# An antibody on a winged helix-turn-helix protein: where the hold comes from

## The starting complex

The target was a winged helix-turn-helix domain-containing protein from Aliarcobacter, a fold common among DNA-binding proteins. Everything in this talk, structures and outcomes alike, was computed by a structural model: plausible predictions, none of them measured.

Target: MKSKRSKSQKAQIKEWLEDGLEIDFWKAVEYFKCRSLPQRVEELRKEGLKIKTKYEDGTRCATYYLEKEANAK

The binder was an antibody Fv, with a heavy chain (HC) and a light chain (LC). Residues are numbered straight along each chain as shown, not by an antibody scheme.

Starting design: VH: EVQLVESGGGLVQPGGSLRLSCAASGFTFRDSEMNWVRQAPGKGLEWVSYILPGPSMKYYADSVKGRFTISRDNAKNSLYLQMNSLRAEDTAVYYCARKPGLKGGGRLNDDSDYWGQGTLVTVSS VL: DIVMTQSPLSLPVTPGEPASISCRSSQSLLFFNGINFLDWYLQKPGQSPQLLIYLASNRFSGVPDRFSGSGSGTDFTLKISRVEAEDVGVYYCMQSYDGRTFGQGTRLEIK

Here is the predicted structure of the unmutated complex.
Amino acid sequence: MKSKRSKSQKAQIKEWLEDGLEIDFWKAVEYFKCRSLPQRVEELRKEGLKIKTKYEDGTRCATYYLEKEANAK
Amino acid sequence: EVQLVESGGGLVQPGGSLRLSCAASGFTFRDSEMNWVRQAPGKGLEWVSYILPGPSMKYYADSVKGRFTISRDNAKNSLYLQMNSLRAEDTAVYYCARKPGLKGGGRLNDDSDYWGQGTLVTVSS
Amino acid sequence: DIVMTQSPLSLPVTPGEPASISCRSSQSLLFFNGINFLDWYLQKPGQSPQLLIYLASNRFSGVPDRFSGSGSGTDFTLKISRVEAEDVGVYYCMQSYDGRTFGQGTRLEIK
């Protein structure tokens, strides 16, 4: 039951990123019905998350992921 | 080829417990949304639960919330459904299903939509 | 919860003739980017369900051209331009806008 979740879209995206997963517009729409992924990412950056941006080959769609410490690489 | 094979069904008393398993192969399991869907004898399909690739993100139908727990083991390519406090209305064939993810432009991934063959759960005195 | 209502629930058809199945949702499935989160499935006798149409109008791989989906918002239609014997089974619409909800199913039979 999505409509009865206690977590905000920002919190869900944060949890996704902290699980080591990458997110783009389509995943944000599909899983969280998020309208403005760049805005949620900016809010999380202001909270201290080290979110990087990359662009997949041939796309204009940003993909966001957390920068990991050396032992994560 | 993609395969989903459910197991763990059987006869159980009301109030009892069962654990269903689904063994997956032929696709990148850890990147997939996984679902349990059930079908009572002679009835239509009913969604039960799904779990995202972020495995802490789990969702349940109201009819099973608090009694059923979905989980996944990405190392074993396995999906689970722990069913507690079973009731007669939980009697159904339980399907494991993979929902294809979206790509840019609203197209599906190359991955296929797949359902297992189902496992029967009967809750009866 | 989003309620999905199908009609008709039973659809006897003559082979070679068209068929049309309606699906209505209790709230809009249209996201602001133009996507409708509505899929169509077929469950043939004795088989597991299989995907036919995704996001209202996109035919899944391997699905014959005689199947088409249309509609937006709350009203959706699955059409079969020329029914064949292999099309027998129960058709379900499913929303994935908020949770997942199936319609009651439409049983298509050859008469």

The heavy chain sat mostly on two helical stretches of the target. In CDR-H2, HC Leu52, Pro53 and Met57 packed around the target's Trp16, Tyr31 and Phe32, while HC Ser56 and Tyr59 made hydrogen bonds to the target's Glu15 and Gln12. In CDR-H3, HC Leu102 packed on the target's Glu30 and hydrogen-bonded to it through its backbone. HC Glu33 lay near that same Glu30, two like charges close together.

The light chain covered the neighboring stretch. LC Phe31 and Phe37 packed around the target's Val29 and Lys33, LC Phe31 and Phe32 reached Arg35, and LC Ile35 sat on Trp26. In CDR-L3, the backbones of LC Ser96 and Tyr97 hydrogen-bonded to Lys33.

Each mutant was compared with the best design so far, which I'll call the template. A mutant that improved on it became the next template.

## Heavy-chain loops over the helices

The first mutant carried HC Gly54Tyr, in CDR-H2. With this mutation in place, the target was predicted to be engaged far worse than by the template, which stayed as it was. Glycine had only grazed the target's Trp16, Asp19 and Leu21. The model could not settle on a position for the tyrosine, perhaps because so large a side chain was hard to fit there.

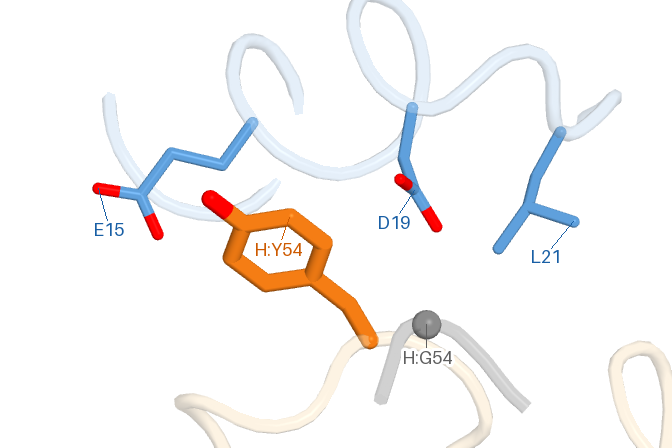
HC Gly54Tyr, with the old side chain in gray, the new one in orange, and the target's Glu15, Asp19 and Leu21 in blue. Throughout, dashed lines are the polar contacts of just the one model drawn; the text counts only contacts that most of the models share.

Next came three mutations together in CDR-H3: HC Gly101Tyr, Gly105Tyr and Gly106Asn. This mutant, set against the template, was modelled as a roughly equivalent binder, and the template was kept. Tyr105 packed on the target's Trp26, where glycine had made only slight contact. Tyr101 stayed at the edge of Lys27, Glu30 and Tyr31, and Asn106 found no lasting partner. Meanwhile LC Ile35 lost its own packing on Trp26, so the new aromatic contact may simply have replaced an old one.

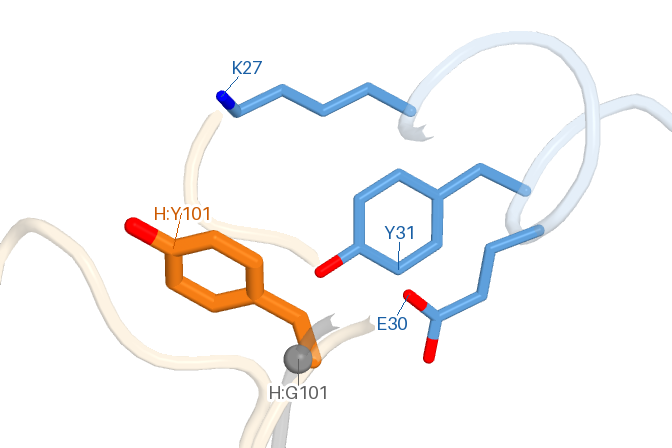
HC Gly101Tyr beside the target's Lys27, Glu30 and Tyr31.

HC Gly105Arg then tested the same loop alone. Against the template, it likely tied on binding, and the template did not change. The arginine packed on the target's Trp26, but the backbone hydrogen bond from LC Tyr97 to Lys33 disappeared. One plausible reading is that the gain and the loss roughly cancelled.

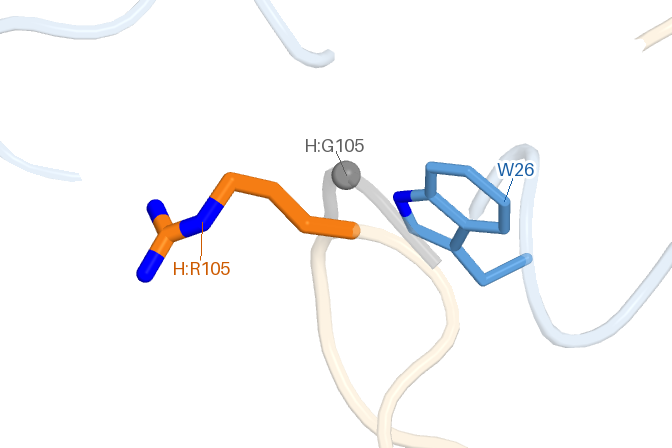
HC Gly105Arg beside the target's Trp26.

## CDR-H2, and CDR-L1 across from it

The next mutant paired HC Tyr59Phe with LC Phe31Trp. With both in place, the binder's predicted hold on the target loosened, and the template stood. Phenylalanine lacks tyrosine's hydroxyl, and the hydrogen bond from HC residue 59 to the target's Gln12 was gone. LC Trp31 kept its predecessor's packing on Val29, Lys33 and Arg35. HC Met57 let go of Glu15 and Trp16, though LC Asn33 picked up packing on Phe25. The lost hydrogen bond probably contributed, but the pair was never separated.

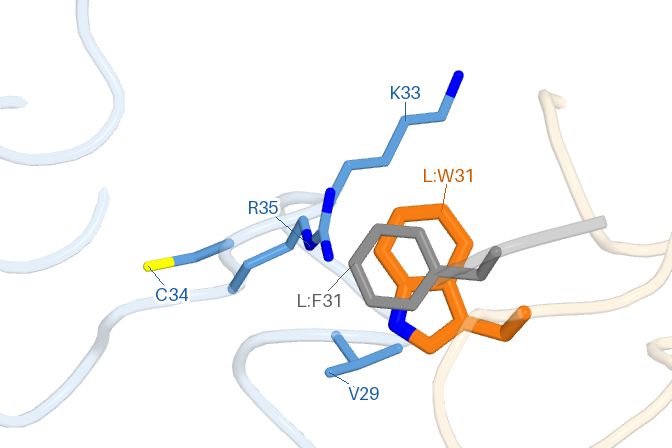
LC Phe31Trp beside the target's Val29, Lys33, Cys34 and Arg35.

Back at HC position 54, the mutation was Gly54Phe. With phenylalanine there, the target was again expected to be engaged far worse than by the template, which was retained. Once more the new side chain had no settled position near Trp16, Asp19 and Leu21. Since phenylalanine has no hydroxyl, the tyrosine's hydroxyl was probably not the main problem; aromatic bulk is the likelier one.

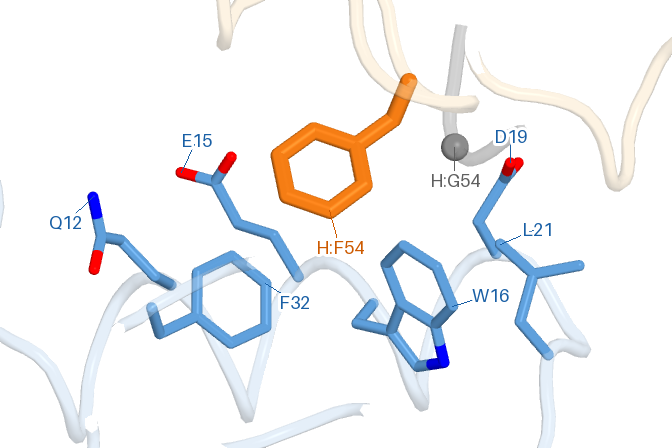
HC Gly54Phe beside the target's Gln12, Glu15, Trp16, Asp19, Leu21 and Phe32.

The third mutation at that position was HC Gly54Asn. This variant, set against the template, was predicted to be a stronger binder, and it became the new template. The asparagine side chain hydrogen-bonded to the backbone of the target's Glu15 and packed on Asp19, where glycine had only brushed past. HC Leu52 lost its packing on Phe32 in exchange. A small polar side chain seems to have suited this spot, since it could reach a hydrogen-bonding partner without aromatic bulk.

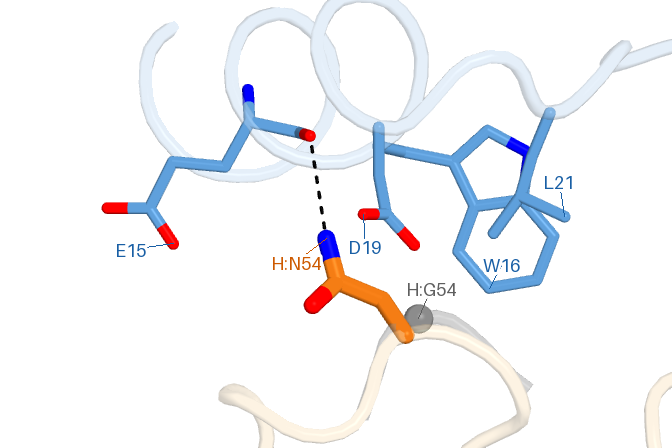
HC Gly54Asn beside the target's Glu15, Trp16, Asp19 and Leu21.

## The light chain around Phe25, Lys33 and Arg35

Two light-chain mutations came together: LC Phe32Ile in CDR-L1 and LC Tyr97Leu in CDR-L3. Against the template, the pair likely won on binding, and both were carried forward alongside HC Asn54. Ile32 held the same packing on the target's Phe25 and Arg35 that phenylalanine had made. Leu97 packed on Lys33, which the tyrosine had only just touched, and LC Ile35 gained packing on Phe25. Compact greasy side chains may sit more snugly here, though the pair does not say which change mattered more.

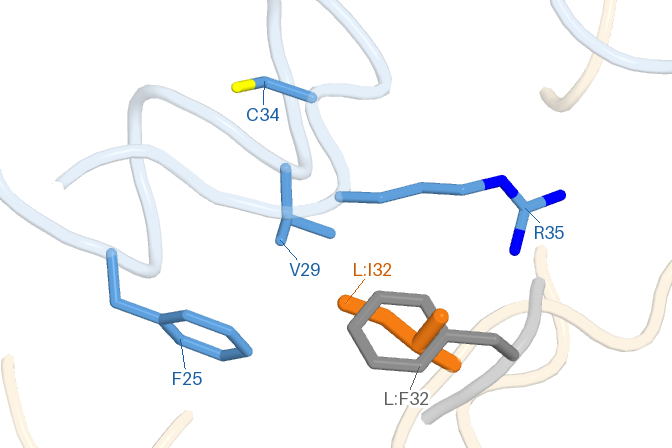
LC Phe32Ile beside the target's Phe25, Val29, Cys34 and Arg35.

The following mutant combined HC Ser56Met, LC Ile32Arg and LC Leu97Ile. With all three, the hold on the target was predicted to loosen greatly, so the template remained. HC Met56 lost serine's hydrogen bond to the target's Glu15. LC Arg32 left Phe25 and sat near Arg35, placing two positive charges close together. LC Ile97 only skimmed Lys33. HC Lys103 did gain a backbone hydrogen bond to Trp26, evidently not enough to compensate. The charge clash is a reasonable suspect, but the three changes cannot be told apart.

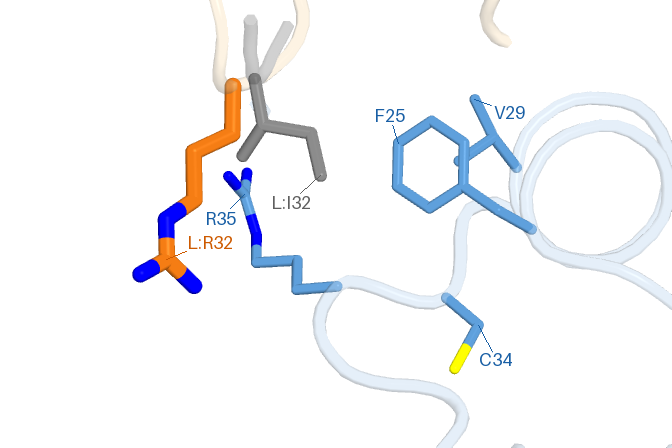
LC Ile32Arg beside the target's Phe25, Val29, Cys34 and Arg35.

## CDR-H2 again, with the light-chain rim

HC Pro53Ile and HC Pro55His were tried as a pair. With them in place, the target was modelled as engaged far worse than by the template, which was left alone. Ile53 actually packed on both Trp16 and Leu21 of the target, while His55 lost proline's light touch on Asp19. Between them, HC Asn54 exchanged its hydrogen bond to the backbone of Glu15 for one to Asp19, and packed on Trp16. These contacts do not readily explain so large a drop.

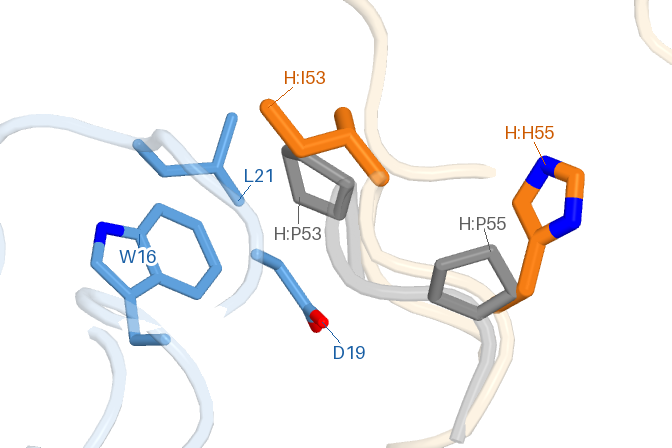
HC Pro53Ile and Pro55His beside the target's Trp16, Asp19 and Leu21.

On the light chain, the next pair was LC Asn33Tyr and LC Leu97Val. This variant, set against the template, was computed to be an equivalent binder, near enough, and the template stayed put. Tyr33 packed on the target's Phe25, as one aromatic ring may do with another. Val97, shorter than leucine, kept only a glancing contact with Lys33. The gain and the loss may have offset each other.

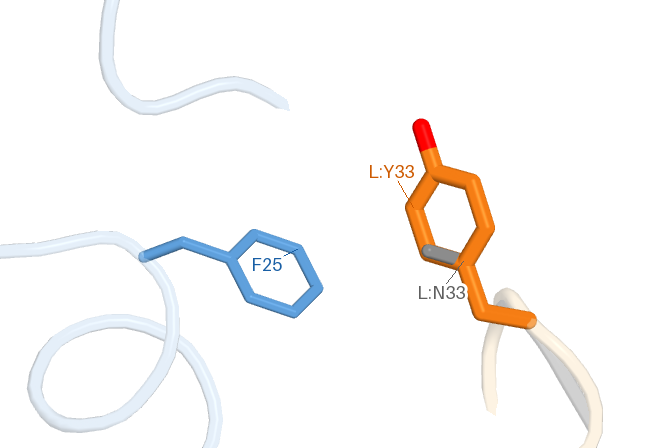
LC Asn33Tyr beside the target's Phe25.

Three mutations followed at once: HC Asn54Leu, LC Ser96Thr and LC Gly99Leu. Against the template, the trio likely won on binding, and all three were carried forward. Leu54 gave up asparagine's hydrogen bond but packed on Glu15, Trp16 and Asp19 of the target, and HC Pro53 gained packing on Tyr31. LC Thr96 kept the backbone hydrogen bond to Lys33, and LC Leu99 just reached Lys2. Greasy contact with Trp16 may account for part of the gain, but no single change can claim it.

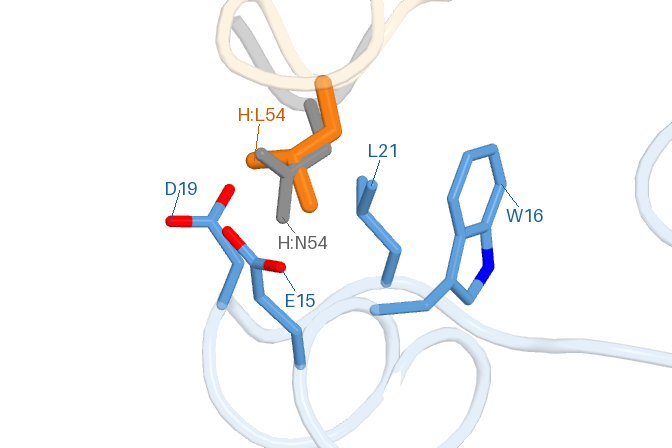
HC Asn54Leu beside the target's Glu15, Trp16, Asp19 and Leu21.

HC Leu52Asn was a single change. With it, the predicted hold of the binder on the target loosened greatly, and the template was unchanged. In the template, Leu52 packed on the target's Tyr31; the asparagine had no settled position at all. A polar side chain was probably a poor substitute for a greasy one against that aromatic ring.

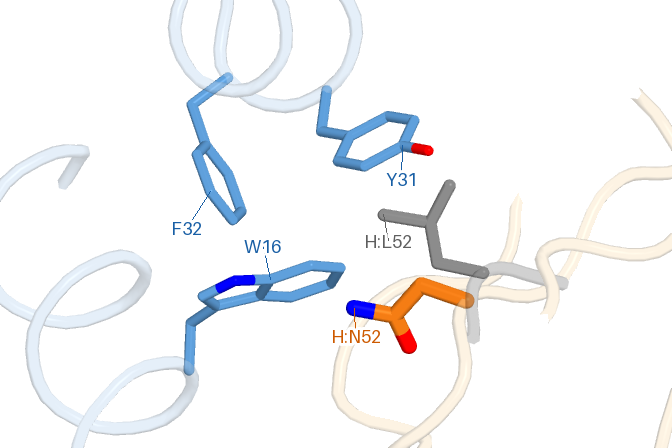
HC Leu52Asn beside the target's Trp16, Tyr31 and Phe32.

## Both chains around Trp26 and Glu30

HC Ser56Pro was combined with LC Ile35Leu. With both in place, the target was expected to be engaged far worse than by the template, which was kept. Proline at HC 56 lost the hydrogen bond to the target's Glu15, whereas LC Leu35 still packed on Trp26. The whole binder shifted, and HC Pro53, Met57 and Tyr59 lost contacts with Tyr31, Glu15 and Gln12 respectively. Losing serine's polar group may have played a part, but the shift blurs the cause.

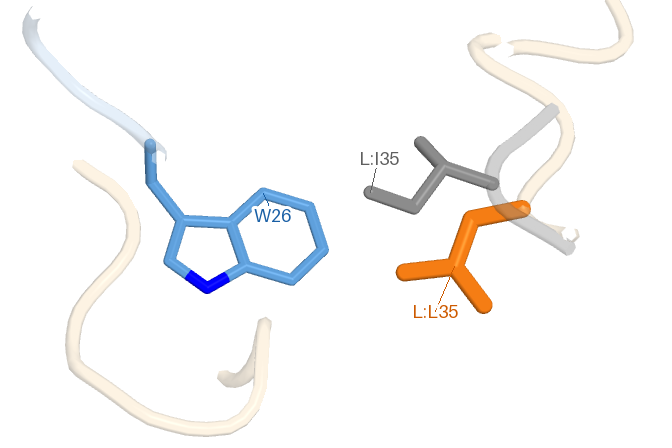
LC Ile35Leu beside the target's Trp26, with the old binder laid onto the new pose.

HC Ser56Asp and HC Leu102Asn came next. This double mutant, set against the template, was predicted to be a far weaker binder, and the template held its place. Asp56 put a negative charge close to the target's Glu15. Asn102 still packed on Trp26 but lost both its packing on Glu30 and its backbone hydrogen bond there. The binder shifted again, with the same three losses in CDR-H2; LC Leu55 gained Trp26. Repulsion at Glu15 is a likely contributor, not an isolated cause.

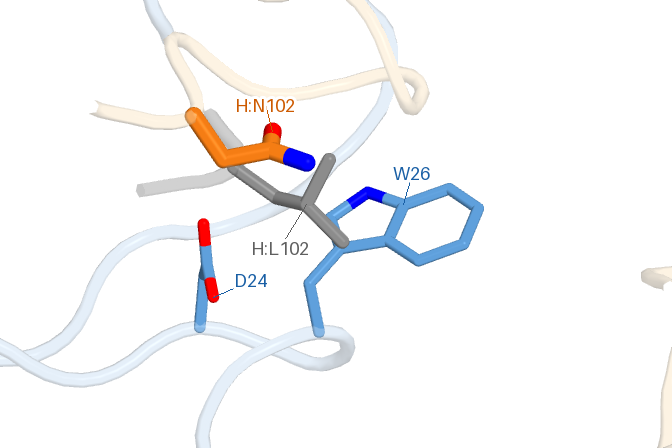
HC Leu102Asn beside the target's Asp24 and Trp26, with the old binder laid onto the new pose.

The last mutant carried LC Phe31Ala, Phe37Tyr and Asp98Met. Against the template, it likely lost on binding by a wide margin, and the template stood. Ala31 touched nothing steadily, where phenylalanine had packed on the target's Val29, Lys33, Cys34 and Arg35. Tyr37 moved from Val29 and Lys33 to Glu30, and Met98 lost a faint contact with Lys2. The pose shifted, and HC Arg30 gained a salt bridge with Asp19. The loss of aromatic surface on the light chain may explain much of the drop, though the three changes came together.

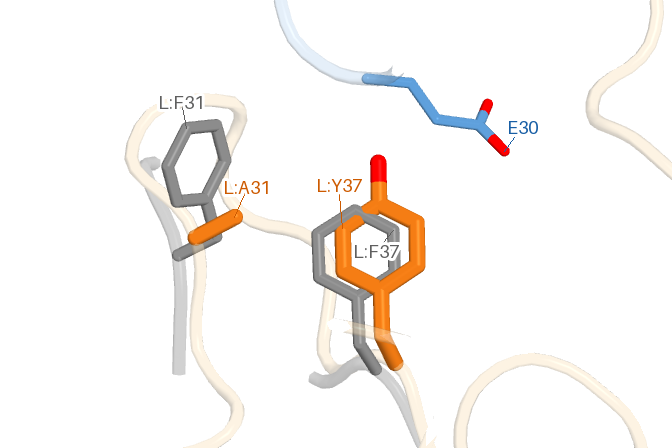
LC Phe31Ala and Phe37Tyr beside the target's Glu30, with the old binder laid onto the new pose.

So the overall best was the template as it stood at the end, carrying HC Gly54Leu and LC Phe32Ile, Ser96Thr, Tyr97Leu and Gly99Leu. It was predicted to bind far better than the starting design.

Final design: VH: EVQLVESGGGLVQPGGSLRLSCAASGFTFRDSEMNWVRQAPGKGLEWVSYILPLPSMKYYADSVKGRFTISRDNAKNSLYLQMNSLRAEDTAVYYCARKPGLKGGGRLNDDSDYWGQGTLVTVSS VL: DIVMTQSPLSLPVTPGEPASISCRSSQSLLFINGINFLDWYLQKPGQSPQLLIYLASNRFSGVPDRFSGSGSGTDFTLKISRVEAEDVGVYYCMQTLDLRTFGQGTRLEIK

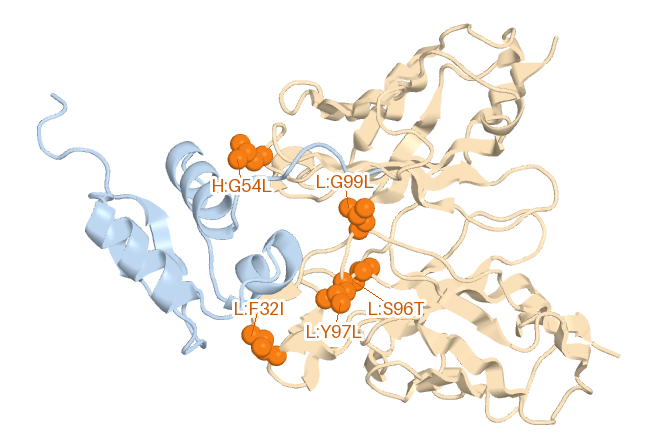
The whole final complex, with the target in pale blue, the binder in pale orange, and the side chains that differ from the start as orange spheres.

## What this target wants from a binder

The predictions favor a greasy heavy-chain patch over the target's Trp16 and Tyr31. HC position 52 gives the cleanest lesson: keep leucine, not asparagine. At HC 54, avoid phenylalanine and tyrosine; asparagine helped on its own, and leucine did well in company. Around that patch, the predictions favor keeping HC Ser56 and Tyr59 for their hydrogen bonds to Glu15 and Gln12. Every replacement tried at those two positions was in a losing mutant, though never alone.

On the light chain, they favor aromatic side chains at positions 31 and 37 over Val29 and Lys33, and compact greasy ones at 32, 35 and 97 for Phe25, Trp26 and Lys33. Those preferences rest on combined mutations, so hold them more loosely. At HC 105, arginine alone made little difference, so extra contact with Trp26 is not automatically a gain.

Finally, mind the charges. A negative side chain facing Glu15, or a positive one facing Arg35, looks unwise, although each was seen only alongside other changes.